Biochemist: A lone tyrosine sits among the aliphatic, basic and polar side chains of this site on bacterial large ribosomal subunit protein bL17. The binder is a 63-residue minibinder.

The target sequence: MRHRVKTKKLNRYASHRKALLNNLARSVFESESIITTTAKAKAVRPLVERIITKAKEANSTDLPERRVALNRDINKHFNDRKLVYKIVHEIAPRYENRNGGYTRILKIGYRKGDASELSILQLLPKEE

The starting binder: QKYTKEQIEKVKEEIYYLEEALVRVLEKLKYGDPEQKKEKKIIASIVKKRLEKLRKKLEEMQQ

Backbone model:
Amino acid sequence: MRHRVKTKKLNRYASHRKALLNNLARSVFESESIITTTAKAKAVRPLVERIITKAKEANSTDLPERRVALNRDINKHFNDRKLVYKIVHEIAPRYENRNGGYTRILKIGYRKGDASELSILQLLPKEE
Amino acid sequence: QKYTKEQIEKVKEEIYYLEEALVRVLEKLKYGDPEQKKEKKIIASIVKKRLEKLRKKLEEMQQ
Repeated sequence: MRHRVKTKKLNRYASHRKALLNNLARSVFESESIITTTAKAKAVRPLVERIITKAKEANSTDLPERRVALNRDINKHFNDRKLVYKIVHEIAPRYENRNGGYTRILKIGYRKGDASELSILQLLPKEE
Repeated sequence: QKYTKEQIEKVKEEIYYLEEALVRVLEKLKYGDPEQKKEKKIIASIVKKRLEKLRKKLEEMQQ
């Protein structure tokens, strides 16, 4: 009887997909929006929204250890303290009074002769 | 920095496709209700900003 054993190839494939999603999320937070395939936009959207949720908790917690842990957790995706600072202190406050739905996907259409649809994944602008 | 021909062509291809997308979006601004026009204006603005960045990048890649 054969066991299912993870191989180095499977771990490398998962690591490459994780890196792709982290890079897409970085671009969203750096530029407020990205243009990518609709499939990629839908794949990274949950990650972007989870990061915003963590950043909101980092701003609202009274526990210094929790704040540090949340900042470190967010930074695992980017290894970029300046970007994490922006996410926590500039971006997340926009959504203080909202639970989820921090982004939208706007379909652009597809390239001629290409089956892949393009979309914008955008952080919702600040509300007053 | 040195760039390969493949890298330059990839940027040119992205510019071409986004220019075509922009044309289609601008044509659609002639139709639809206010919400549809608002969305198309947002799309056009974002595509224009991306095109500006890509054109500057292409200029740098070619000196």

How do they meet?

Structural biologist: Two binder helices lie against the target's strands. The structures are computer models, and every binding effect is predicted from them, not measured. Each trial edits the best binder so far, the baseline.

Biochemist: Could I43K boost binding?

Structural biologist: No, it likely reduces it. Ile43, on the binder's second helix, rests against target Leu106 and Ile120. With lysine, no reliable bound arrangement emerges. Perhaps this starting design cannot accommodate a charge beside that greasy patch.

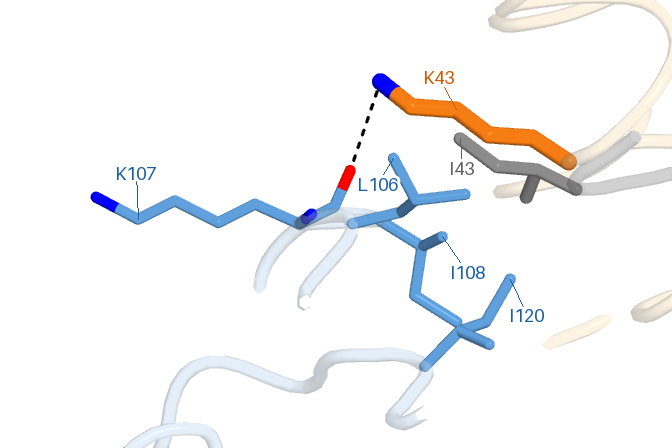
I43K beside target Leu106, Lys107, Ile108 and Ile120, with the old side chain gray, the new one orange and target residues blue. Each close-up shows one of several predicted models, with close polar atoms joined by dashes; only those that persist from model to model count as bonds in the text.

Biochemist: Do Y17R, A21G, I42E and I46L give better affinity than the baseline has?

Structural biologist: No, poorer predicted affinity. In the baseline, binder Tyr17 meets target Arg111, while binder Ile42 and Ile46 cover a patch including target Leu106 and Ile120. The variant's placement is uncertain, and no single edit can be blamed.

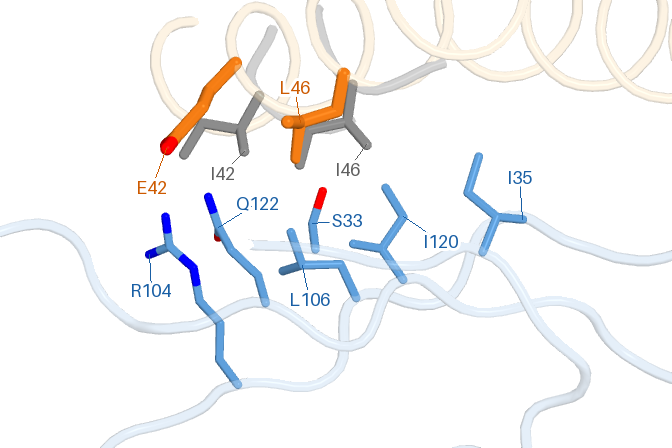
I46L and I42E laid onto the earlier pose, near target Ser33, Arg104, Leu106, Ile120 and Gln122.

Biochemist: Does I43W favour binding or disfavour it?

Structural biologist: The prediction strongly disfavours it. The binder no longer docks convincingly, suggesting that tryptophan is too bulky for isoleucine's place against target Leu106 and Ile120.

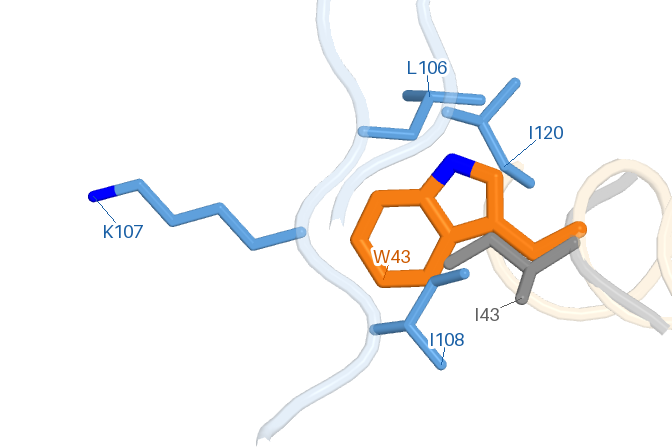
I43W laid onto the earlier pose, near target Leu106, Lys107, Ile108 and Ile120.

Biochemist: Does R24K weaken or strengthen binding?

Structural biologist: Neither; predicted binding is about steady, so the baseline stays. Arg24, on the binder's first helix, only grazes target Ile108 and Tyr110. Lysine keeps the charge and makes no lasting contact, apparently losing little.

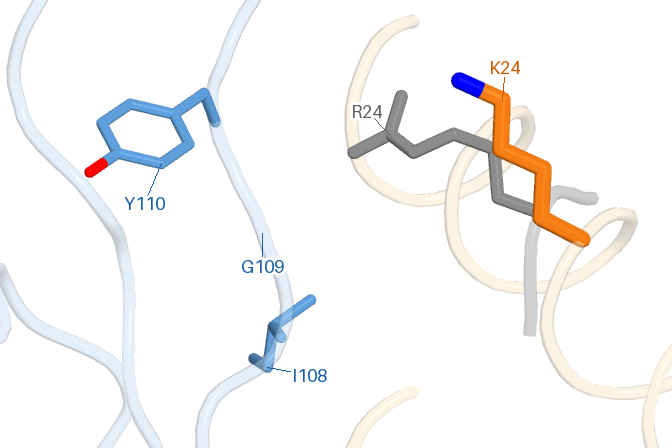
R24K near target Ile108, Gly109 and Tyr110.

Biochemist: Could Y17G, L18M, I46N and R50K together tighten the binder's hold?

Structural biologist: No, they likely loosen it. The original side chains touch target residues including Arg111, Ile35 and Ile120, and the variant has no dependable placement. Glycine may destabilise the helix and asparagine may suit a hydrophobic surface poorly, but these effects aren't separated.

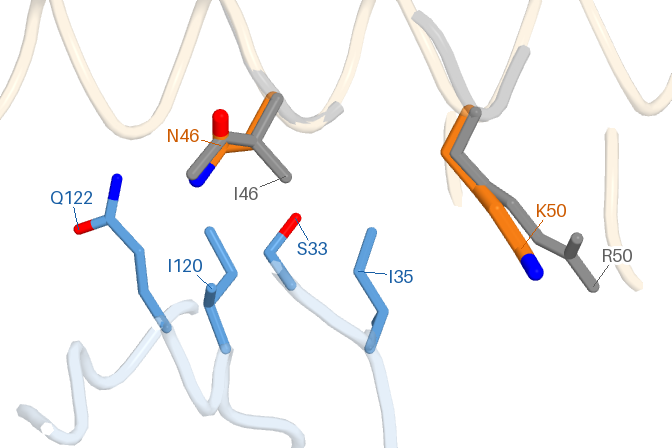
I46N and R50K laid onto the earlier pose, near target Ser33, Ile35, Ile120 and Gln122.

Biochemist: Does R24T improve on the baseline's affinity?

Structural biologist: No, computed affinity is poorer. Like lysine, threonine makes no stable target contact, but here binder Ile46 also loses touch with target Ser33. Threonine's weaker preference for helices might explain the difference.

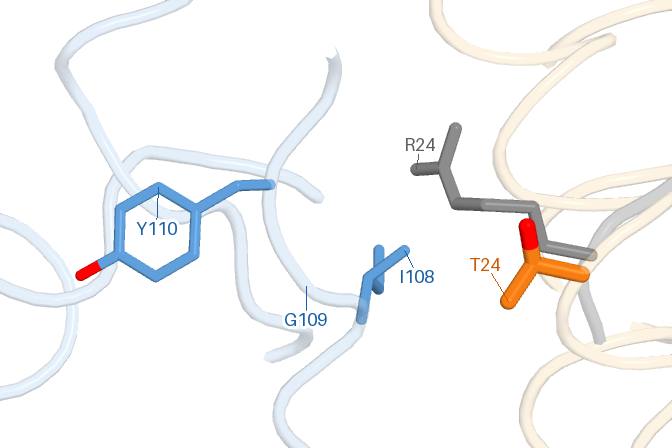
R24T near target Ile108, Gly109 and Tyr110.

Biochemist: Is R50H favourable or unfavourable for binding?

Structural biologist: Favourable in the prediction, and it joins the baseline. Arg50, on the binder's second helix, leans on target Ile35. Histidine keeps that contact, adds target Ile34 and hydrogen-bonds to target Ser33. A compact ring that both packs and bonds seems to outweigh binder Ile46 losing contact with that serine.

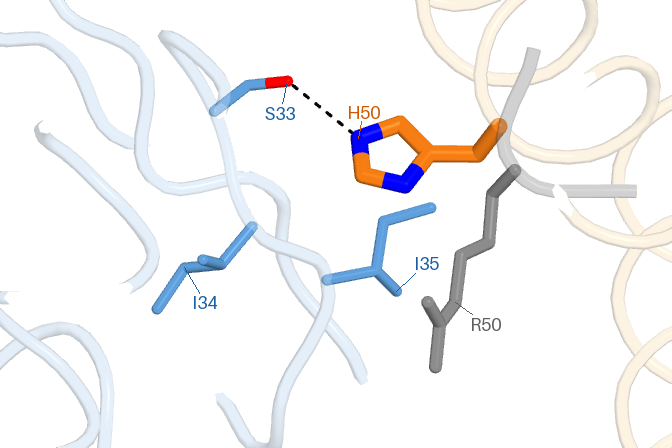
R50H beside target Ser33, Ile34 and Ile35.

Biochemist: Does L18H strengthen or weaken binding?

Structural biologist: It weakens modelled binding. Both side chains reach from the first helix to target Ile35, but polar histidine is probably the poorer partner for isoleucine. Binder Glu20 gains contact with target Lys112, while binder Ile42 loses target Arg104.

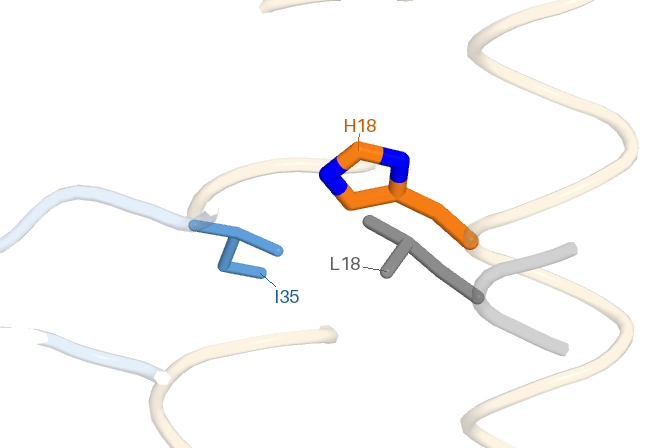
L18H beside target Ile35.

Biochemist: Could H50F boost binding?

Structural biologist: No, binding likely falls. Phenylalanine still touches target Ser33, Ile34 and Ile35, but cannot hydrogen-bond to the serine. That suggests histidine's polar nitrogen matters beyond the shape of its ring.

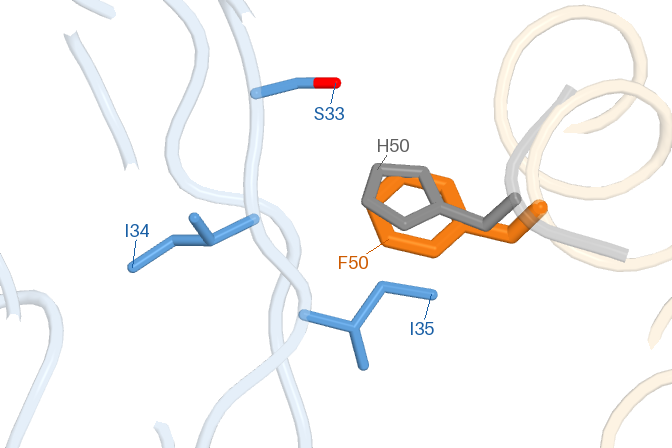
H50F beside target Ser33, Ile34 and Ile35.

Biochemist: Does I42W bring better affinity?

Structural biologist: No, far poorer predicted affinity. Ile42, on the binder's second helix, lies against target Arg104. With tryptophan the complex cannot be placed reliably, possibly because the large ring lacks room.

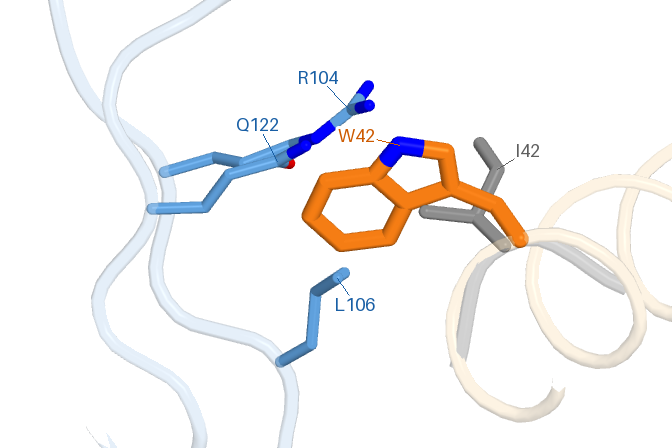
I42W laid onto the earlier pose, near target Arg104, Leu106 and Gln122.

Biochemist: Does Y17D favour or disfavour binding?

Structural biologist: It is predicted to favour it greatly, and is carried forward. Aspartate keeps tyrosine's contact with target Arg111 and adds a hydrogen bond to the backbone of target Lys112. A small acid plausibly suits that basic stretch and lets the helices settle closer. Binder Tyr16 now meets target Lys112, binder Ala21 meets target Ile108, and binder Lys49 hydrogen-bonds to the backbone of target Ser31.

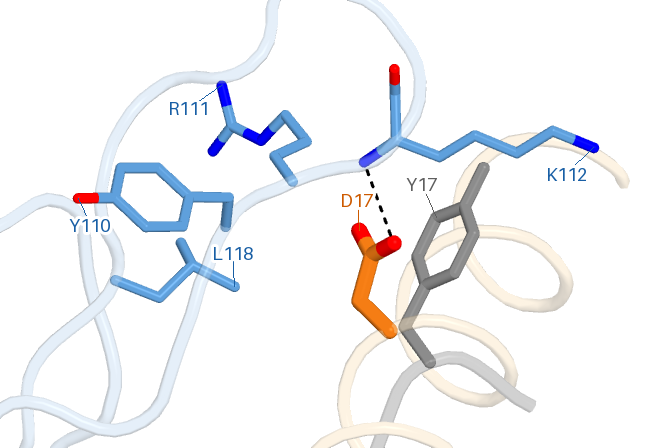
Y17D beside target Tyr110, Arg111, Lys112 and Leu118.

Biochemist: Is binding weaker or stronger with A21V?

Structural biologist: Weaker, as modelled. Valine, like alanine, touches target Ile108 from the first helix, but binder Asp17 loses its hydrogen bond to target Lys112. The extra bulk may push the helix away.

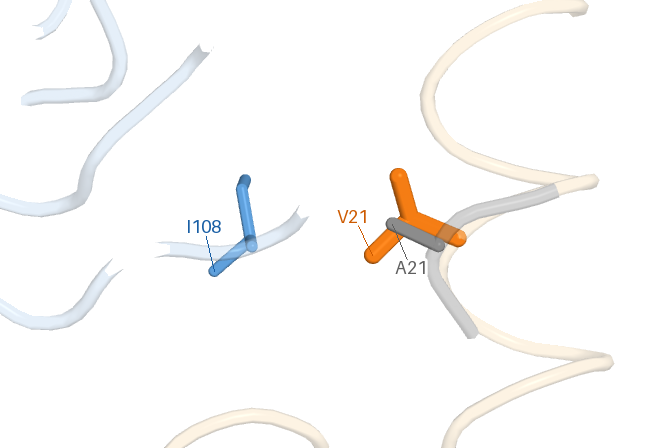
A21V beside target Ile108.

Biochemist: Could Q1G, V23A, I43K and A44I together boost binding?

Structural biologist: Yes, they likely do, and all four enter the baseline. Binder Lys43 keeps isoleucine's contacts with target Leu106 and Ile120, adds target Ile108 and hydrogen-bonds to the backbone of target Lys107. Binder Val47 also reaches target Ile108. The other three edited positions make no consistent target contact before or after.

Biochemist: How does that square with I43K on its own?

Structural biologist: Context apparently matters. With binder Asp17, His50 and the accompanying edits, lysine may be positioned to lay its carbon chain on the patch while its charged tip finds a partner. Still, this trial isolates none of the four edits.

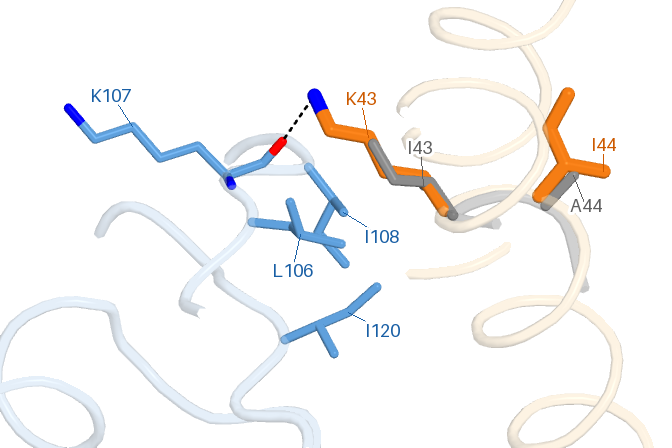
I43K and A44I near target Leu106, Lys107, Ile108 and Ile120.

Biochemist: Do L18Y, A21L, K43H and I46T give better affinity than the baseline has?

Structural biologist: No, expected affinity is much poorer. The replaced residues cover target Ile35, Leu106, Ile108 and Ile120, and the variant finds no trustworthy fit. Crowding at binder positions 18 and 21, or losing lysine's reach, could each contribute.

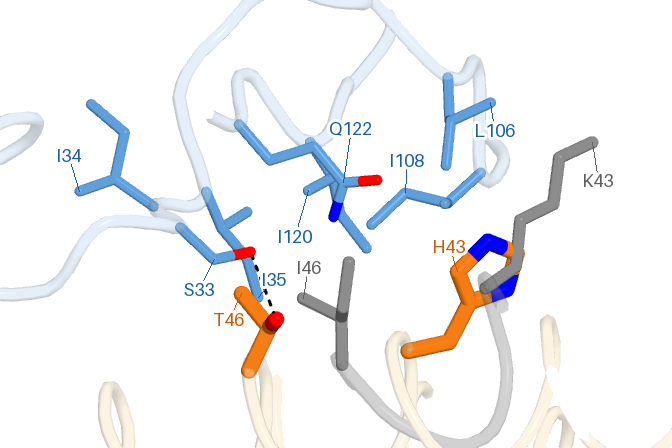
K43H and I46T near target Ile35, Leu106, Ile108, Ile120 and Gln122.

Biochemist: On this baseline, does L18H favour binding or disfavour it?

Structural biologist: It again disfavours predicted binding. Contact with target Ile35 persists, and binder Arg24 gains a hydrogen bond to the backbone of target Tyr110. But binder Asp17 loses its bond to target Lys112, and binder Val47 shifts from target Ile108 to Ile35. Leucine seems to seat the helices better.

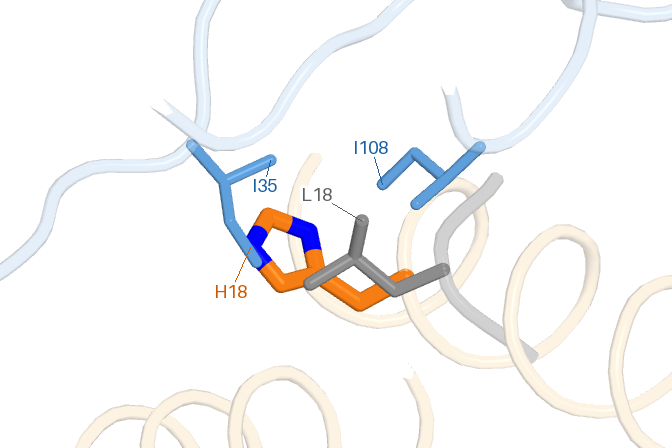
L18H near target Ile35 and Ile108.

Biochemist: Do D17N, L18V, K43R and K53R weaken or strengthen binding?

Structural biologist: They sharply weaken computed binding, leaving no credible docked arrangement. Binder Lys53 only brushes target Ser31, but binder Asp17 and Lys43 bond to the target's backbone, and binder Leu18 meets target Ile35. Conservative-looking swaps still alter charge, reach and shape, though which matters here is unresolved.

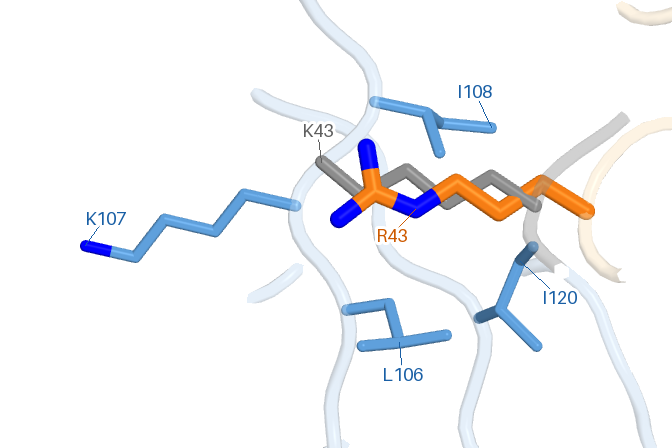
K43R near target Leu106, Lys107, Ile108 and Ile120.

Biochemist: Could V47I boost binding?

Structural biologist: No, binding likely stays level, so valine remains. Either side chain reaches target Ile108 from the second helix, and the extra carbon finds no new partner.

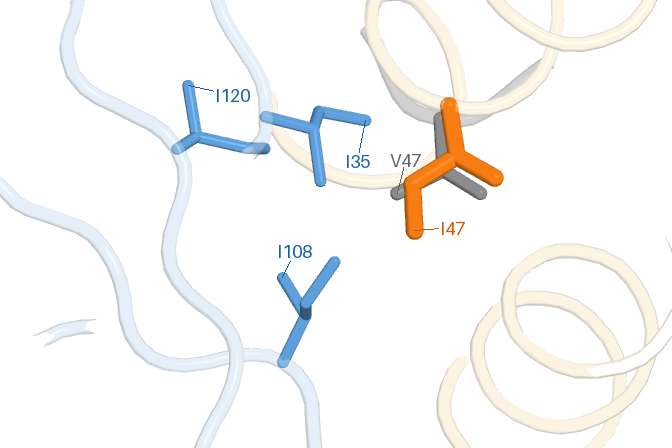
V47I near target Ile35, Ile108 and Ile120.

Biochemist: Which design comes out best overall?

Structural biologist: The one carrying Q1G, Y17D, V23A, I43K, A44I and R50H. It is predicted to bind far better than the start, with a confidently modelled interface.

Its sequence: GKYTKEQIEKVKEEIYDLEEALARVLEKLKYGDPEQKKEKKIKISIVKKHLEKLRKKLEEMQQ

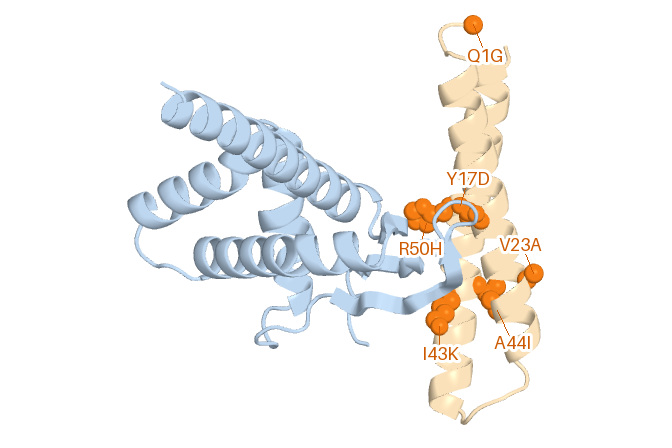
The whole final complex, with the target pale blue, the binder pale orange and side chains that differ from the start as orange spheres.

Biochemist: So what does this target want from a binder?

Structural biologist: The predictions favour hydrophobic packing across its strands, supported by well-placed hydrogen bonds. The clearest gains come from a small acid at binder position 17, facing target Arg111 and Lys112, and histidine at binder position 50, bonding to target Ser33.

On the binder's first helix, they also prefer Leu18 against target Ile35 and a small Ala21 against target Ile108. On the second, the best design uses binder Ile42 against target Arg104, binder Ile46 against target Ile120 and Gln122, and binder Val47, where isoleucine does about as well. Binder Lys43 offers both packing and a backbone bond, but only in the later context. Binder Tyr16 and Glu39 touch target Lys112 and Leu106 respectively, though their preferences are untested.

The predictions argue against tryptophan at binder positions 42 and 43, extra bulk at 21, histidine at 18, threonine at 24, and giving up the hydrogen bond at 50.